# Reading a minibinder's interface with a glutathione S-transferase

The starting design is a 63-residue, three-helix minibinder set against a glutathione S-transferase family protein from unclassified Psychrosphaera.

Target: MKLYGSTTSPFVRRLRLLLVQSDYQFVPFNIFGNDRDTIKKTNPTLKVPIFEDVIDGRTQQIFDSGNVFRYLYQKFEIQPLSVKEQNDLSVIDACCDSLVNMMILTRSGVEVNKDKLYFNIQRERQLSSFEYLEDQIAQGEFSNWRYPSIALLATVEWANFRSLFDFTGYPNIQRFIKDNSTQPGVLETAPKD

Starting design: SNFSPGEAAEVQEHIDRQLARKLARNPSGEERARIIAEYIALAQALADGDDPRVGELALEFFS

Predicted complex (target, then binder):
Amino acid sequence: MKLYGSTTSPFVRRLRLLLVQSDYQFVPFNIFGNDRDTIKKTNPTLKVPIFEDVIDGRTQQIFDSGNVFRYLYQKFEIQPLSVKEQNDLSVIDACCDSLVNMMILTRSGVEVNKDKLYFNIQRERQLSSFEYLEDQIAQGEFSNWRYPSIALLATVEWANFRSLFDFTGYPNIQRFIKDNSTQPGVLETAPKD
Amino acid sequence: SNFSPGEAAEVQEHIDRQLARKLARNPSGEERARIIAEYIALAQALADGDDPRVGELALEFFS
Repeated sequence: MKLYGSTTSPFVRRLRLLLVQSDYQFVPFNIFGNDRDTIKKTNPTLKVPIFEDVIDGRTQQIFDSGNVFRYLYQKFEIQPLSVKEQNDLSVIDACCDSLVNMMILTRSGVEVNKDKLYFNIQRERQLSSFEYLEDQIAQGEFSNWRYPSIALLATVEWANFRSLFDFTGYPNIQRFIKDNSTQPGVLETAPKD
Repeated sequence: SNFSPGEAAEVQEHIDRQLARKLARNPSGEERARIIAEYIALAQALADGDDPRVGELALEFFS
């Protein structure tokens, strides 16, 4: 089993954490880095993440972190996510996507303006999402190291790493991160430049 | 460049994911062509590294 992806992506890190106790190879990939030409020989599409597995003597490639997650859950016979867990994962995904959108715009010199409809919608989504997740932790959700908890940790740690959100007002999220800091692979997969 | 190599990789992964989501909605032929054209322009501007249009192209694609 091989996973191709960037070392700082929160969507790749979810898969690295899911695979942590498996016999797999992580192959770091950055199309904007020095390894681009070498990587083209094994990944001509230059798309990541890609998961490779050998099934019946044939290499099979799986694209998109969501498709890889679903494949691994079936392969490892992990109990499927409940509807509640699926909804929590969807909130985390939407929040993470909103943060990446805002990173792109602010890093590219687009001013964040409270009067611009797009920026207001993204900020409201981020606030609503993290308020929801904060409350869910208080209700005892995210107490098991299942994929929604993995996704939450990867998103929050990436948002801190990129300085995209202030979690000072979210003591339950902060406690959740602290309590799971010793989970296998969390330290080793932490984003760094 | 406005992005480190690590940030640029995250951005490219993200816009690929957003393209797939937009196309999965089965847009009309004109809307599909517009989505693809916006993606190509944004991806090219990111690949160029110092393109001043990245923010404008990103806002158009995300809107």

The binder's first helix makes most of the contacts, meeting both loops and helices of the target. Its opening loop and third helix lie against the target helix that carries Ile104 and Ser108. All structures and binding changes here are computed, and none has been checked by measurement.

## 1. A8Q and F62L

What is the binding verdict on A8Q with F62L?

Prediction: favorable, with stronger binding than the starting design.

In the binder's first helix, Ala8 rests on target Phe32, whereas Gln8 finds no steady partner. In its third helix, Leu62 keeps the phenylalanine's contacts with target Asn101 and Ile104, while binder Ser63 takes over at target Tyr118. These contacts do not readily explain the gain, and neither replacement can be credited alone. Both carry forward.

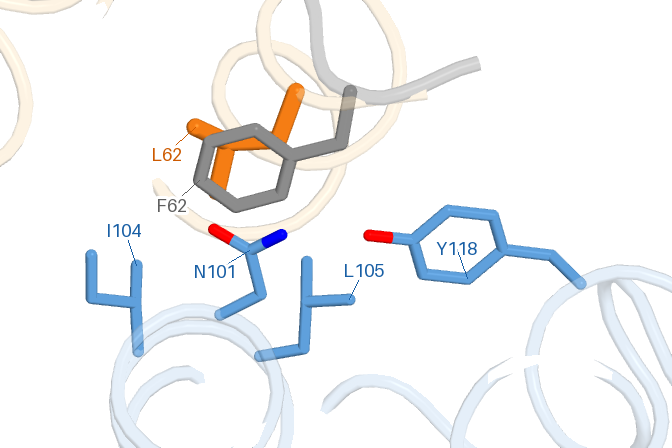
F62L beside target Asn101, Ile104 and Tyr118, with the old side chain gray, the new one orange and target residues blue. In every panel, a dashed line is a polar contact in that particular model; the discussion ignores those that don't recur across predictions.

## 2. L62Y

In which direction does L62Y push binding?

Prediction: nowhere much; it stays near the best design so far.

Binder Tyr62 still touches target Asn101 but trades Ile104 for Tyr118. The exchange may roughly balance, suggesting that this position can accommodate a ring. The binder keeps Leu62.

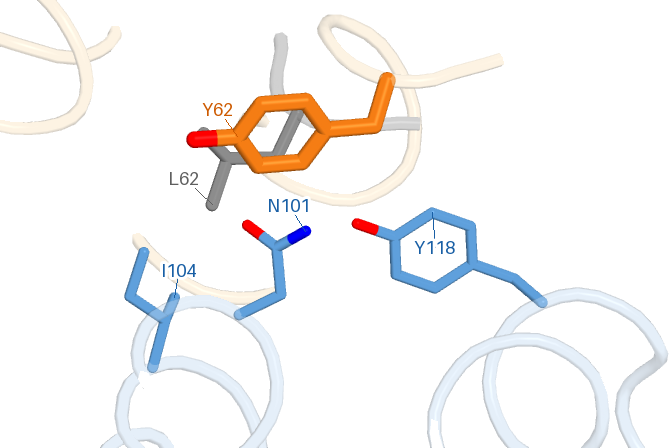
L62Y with target Asn101, Ile104 and Tyr118.

## 3. F3T and V11T

Would passing over F3T with V11T mean missing a better binder?

Prediction: no, binding declines.

Phe3, in the binder's opening loop, lies against target Ile104 and Arg107, while the shorter threonine only grazes Arg107. Binder Thr11 retains valine's contact with target Ile104 but brings a hydroxyl to a greasy surface. Either replacement could weaken the hydrophobic packing, and neither is kept.

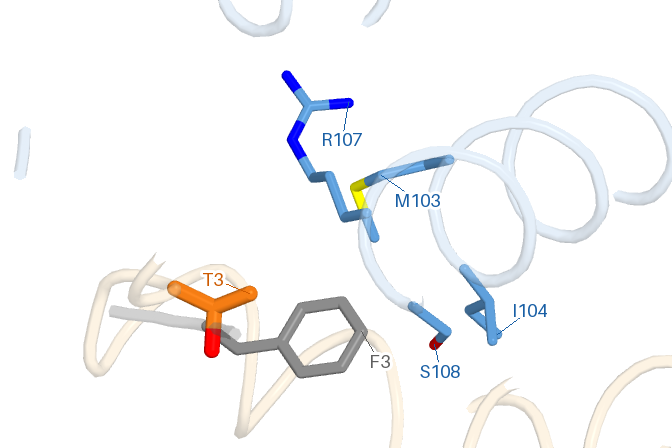
F3T with target Met103, Ile104, Arg107 and Ser108.

## 4. E10Y and H14Y

Should we expect E10Y with H14Y to leave binding intact or change it?

Prediction: change it, much for the worse.

Both sit in the binder's first helix. Its Glu10 hydrogen-bonds to target Thr8 and Trp158 and forms a salt bridge with Arg162. Tyrosine touches more surface but, of those bonds, keeps only the one to Trp158. Binder Tyr14 preserves histidine's contacts, including the hydrogen bond to target Asn101, and adds a bond to the backbone of target Asp97. Lost charge pairing or crowding by the larger rings may outweigh the additions. Both are discarded.

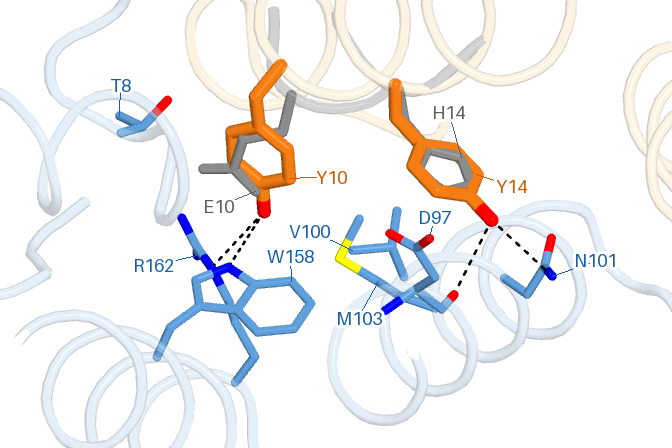
E10Y and H14Y with target Thr8, Asp97, Asn101, Trp158 and Arg162.

## 5. A47F and L59Q

Is A47F with L59Q an improvement or a regression from the best design so far?

Prediction: a large regression in binding.

Phe47, in the binder's second helix, reaches target Phe32 where alanine has no steady contact. In its third helix, Leu59 nestles against target Leu105 and Tyr118, but glutamine meets Asp115 instead. Binder Leu62 also loses its packing. Disruption of this hydrophobic patch is a plausible cause, though the replacements are not tested apart. Neither stays.

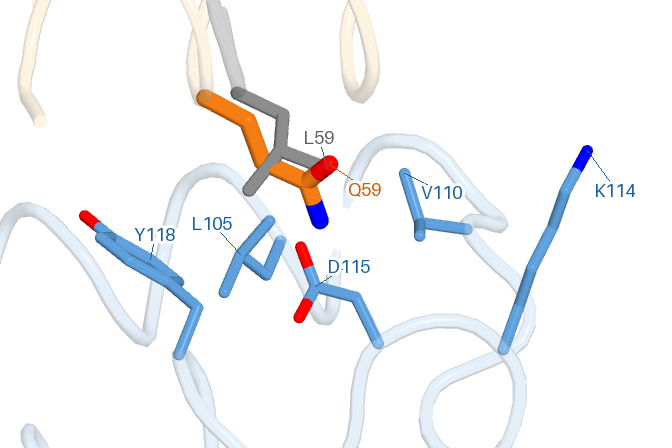
L59Q with target Leu105, Asp115 and Tyr118.

## 6. R17Q and L59K

What is the verdict on R17Q with L59K?

Prediction: unfavorable, with far weaker binding.

Arg17, in the binder's first helix, leans on target Phe11 and forms salt bridges with Asp64 and Asp97. Neutral glutamine offers just a hydrogen bond to target Ser65. Binder Lys59 pairs with target Asp115 but leaves Leu105 and Tyr118. The new salt bridge apparently cannot repay the combined losses, and the pair is dropped.

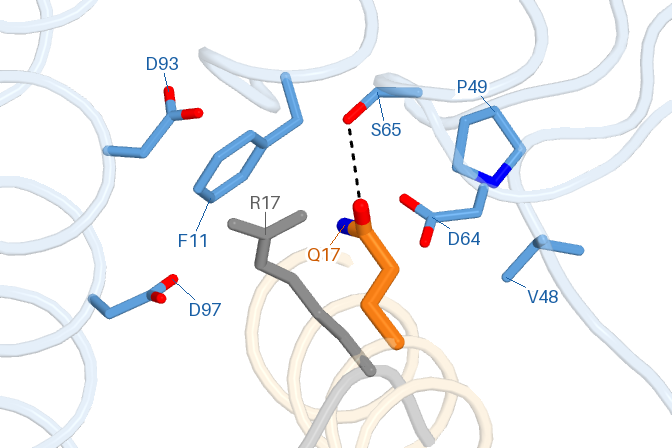
R17Q with target Phe11, Asp64, Ser65 and Asp97.

## 7. E7Q and R17Y

Which way do E7Q and R17Y push binding?

Prediction: sharply downward.

Binder Gln7 still touches target Arg162 but lacks glutamate's salt bridges to it and to Arg107. Binder Tyr17 rests against target Asp64, giving up arginine's salt bridges and its contact with target Phe11. Both replacements remove complementary charges, so the blame cannot be divided here. Neither is kept.

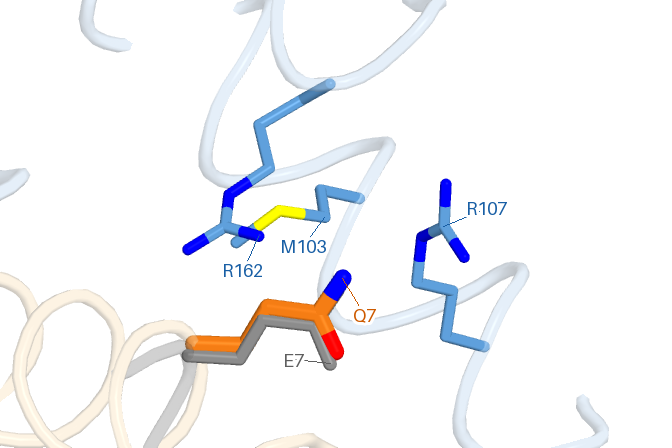
E7Q with target Met103, Arg107 and Arg162.

## 8. P52K

Would skipping P52K mean missing a better binder?

Prediction: yes, it binds better.

Pro52, in the binder's third helix, has no steady target contact, and lysine merely brushes target Ser108. Elsewhere, binder Pro5 gains a backbone hydrogen bond to target Asn30, and binder Glu7 and Leu46 meet target Met103 and Phe32, respectively. Other contacts disappear, including Glu7's salt bridge to target Arg162. Removing a rigid proline may let the helices settle differently, but the contacts give no clear explanation. P52K joins the best design so far.

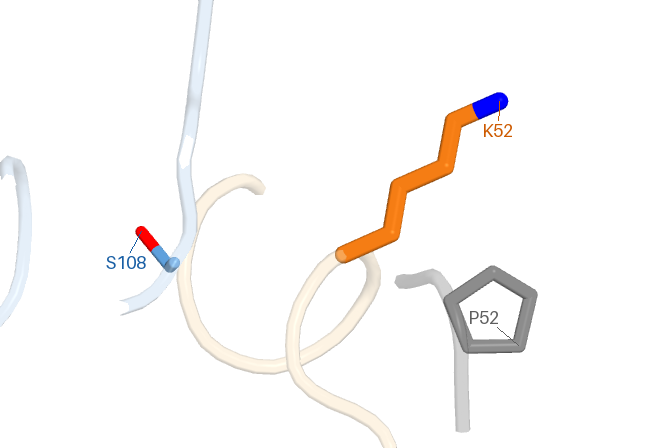
P52K with target Ser108.

## 9. F3H and Q8I

Do F3H and Q8I leave binding intact or change it?

Prediction: they change it for the worse.

Binder His3 stays against target Ile104 and Arg107 and hydrogen-bonds to Ser108, yet it is more polar than phenylalanine. Binder Gln8 now touches target Phe32 in the best design so far, and isoleucine loses that contact. Either difference could matter. Both replacements are set aside.

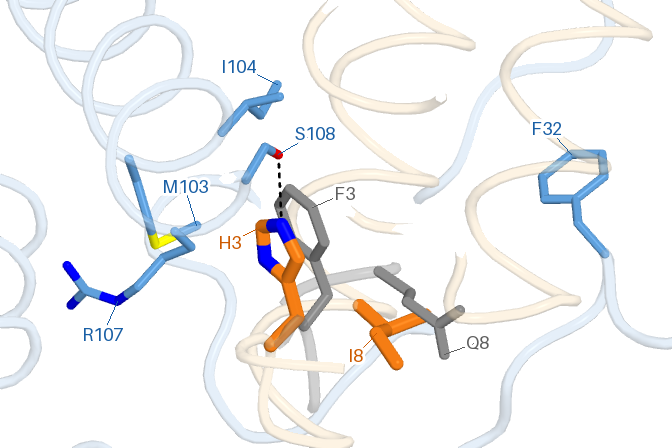
F3H and Q8I with target Phe32, Ile104, Arg107 and Ser108.

## 10. Q8E and L62F

For binding, is Q8E with L62F an improvement or a regression?

Prediction: a regression.

Binder Glu8 loses glutamine's contact with target Phe32. Binder Phe62 sits against target Asn101, Ile104 and Tyr118, which leucine now only skims, while binder Ser63 leaves Tyr118. Fuller packing at position 62 thus does not ensure a better design, although its own effect is not isolated. Neither carries forward.

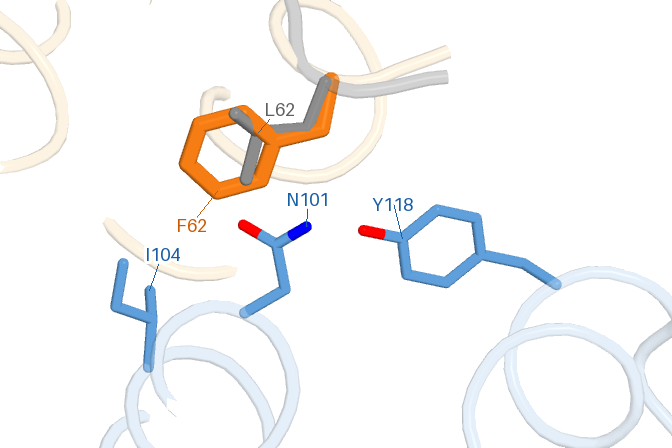
L62F with target Asn101, Ile104 and Tyr118.

## 11. E7Y and L59A

What is the binding verdict on E7Y with L59A?

Prediction: unfavorable, with much weaker binding.

Binder Tyr7 retains contact with target Met103 and Arg107 but loses the salt bridge. Binder Leu59 spans target Leu105, Val110, Asp115 and Tyr118, whereas alanine scarcely reaches Leu105. Every variant that removes this leucine fares far worse, suggesting a hydrophobic anchor, though each also carries another replacement. The pair is rejected.

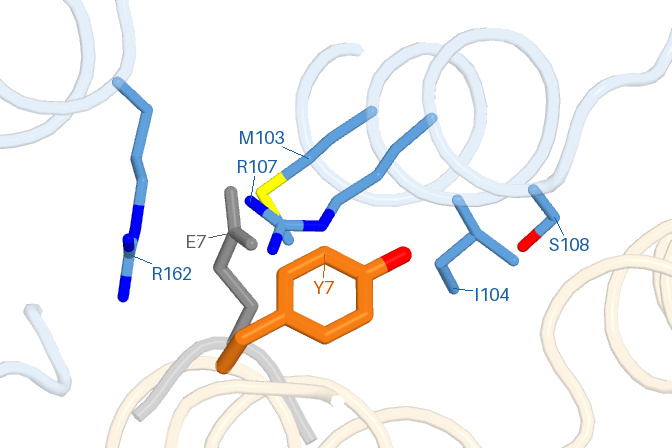
E7Y with target Met103, Arg107 and Arg162.

## 12. V11M

In which direction does V11M move binding?

Prediction: downward.

Binder Met11 keeps valine's contact with target Ile104 and extends to Met103. Meanwhile, binder Phe3 loses target Ile104, and binder Glu7 loses target Met103. The longer side chain may displace its neighbors from a surface they already cover. Valine stays.

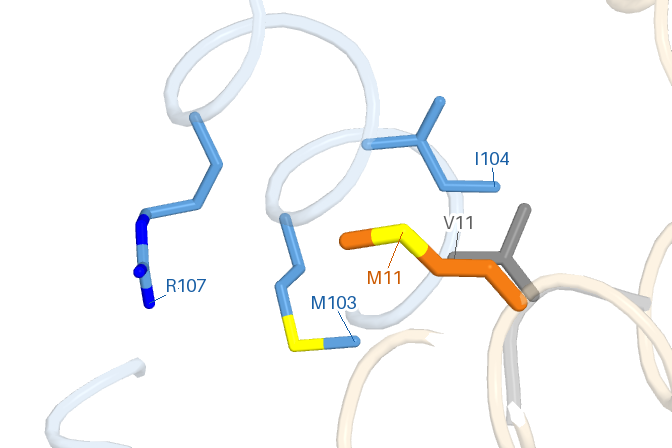
V11M with target Met103, Ile104 and Arg107.

## 13. E7A

Would leaving out E7A mean missing a better binder?

Prediction: no, it binds about the same.

Binder Ala7 still touches target Met103 but gives up Arg107 and Arg162. The salt bridge to Arg107 therefore seems dispensable, perhaps because water competes for these charges. This casts suspicion on the partner replacements in rounds 7 and 11, without clearing glutamine or tyrosine here. The binder keeps Glu7.

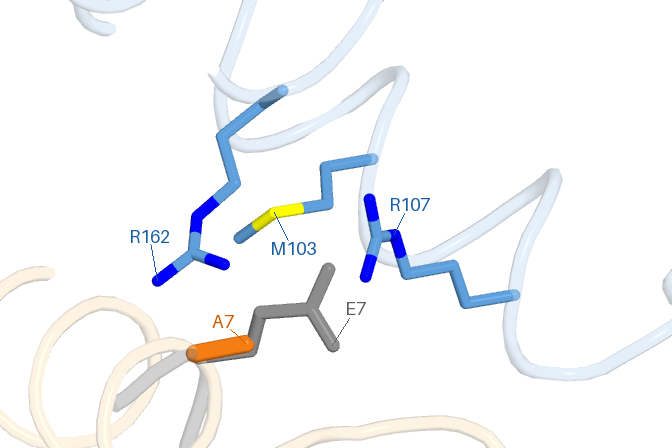
E7A with target Met103, Arg107 and Arg162.

## 14. A20L and I40E

Should we expect A20L with I40E to preserve binding or alter it?

Prediction: preserve it, more or less.

Ala20, in the binder's first helix, grazes target Lys47, while leucine settles against Val48. Position 40, in its second helix, makes no steady target contact with either side chain. The added packing brings no evident net benefit, and neither replacement is adopted.

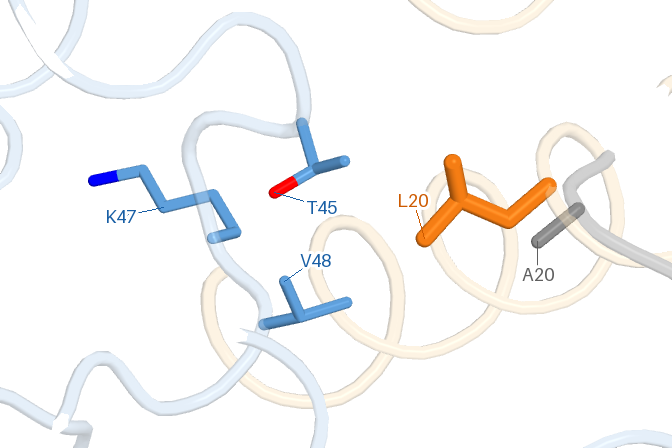
A20L with target Thr45, Lys47 and Val48.

## 15. G6E

Is G6E an improvement or a regression from the best design so far?

Prediction: neither; binding is on par.

Gly6, early in the binder's first helix, lightly touches target Thr8, Asn30 and Arg162. Glutamate rests on Thr8 but approaches the target's negatively charged Asp193. Added contact and repulsion may cancel. Glycine stays.

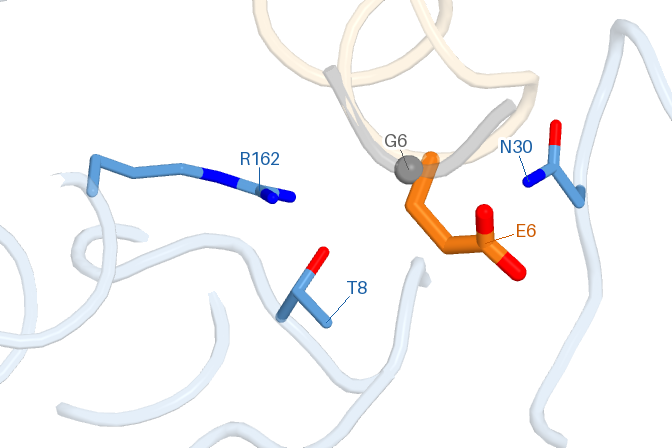
G6E with target Thr8, Asn30 and Arg162.

## What this target wants from a binder

The best design overall carries A8Q, P52K and F62L. It is predicted to bind far better than the start, with a confidently modelled interface.

Final design: SNFSPGEQAEVQEHIDRQLARKLARNPSGEERARIIAEYIALAQALADGDDKRVGELALEFLS

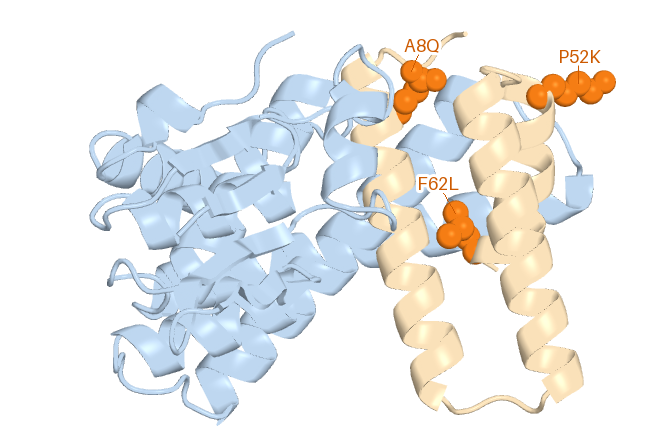
The final complex, with the target pale blue, the binder pale orange and side chains that differ from the start as orange spheres.

The predictions favor hydrophobic cover for the target surface around Ile104, Leu105 and Tyr118: on the binder, phenylalanine at 3, compact valine at 11 and leucine at 59. They also favor an acid at binder position 10, facing target Thr8, Trp158 and Arg162, along with histidine at 14 and arginine at 17 near target Asp97. Glutamine at binder position 8 and lysine rather than proline at 52 are preferred for less evident reasons. Of these preferences, only those at 11 and 52 are tested by single replacements.

The predictions argue against small or polar side chains at binder positions 3 and 59, a longer one at 11, paired tyrosines at 10 and 14, and losing the charge at 17. They tolerate some change at 6, 7, 20, 40 and 62, and generally favor preserving existing packing over reaching for extra contacts.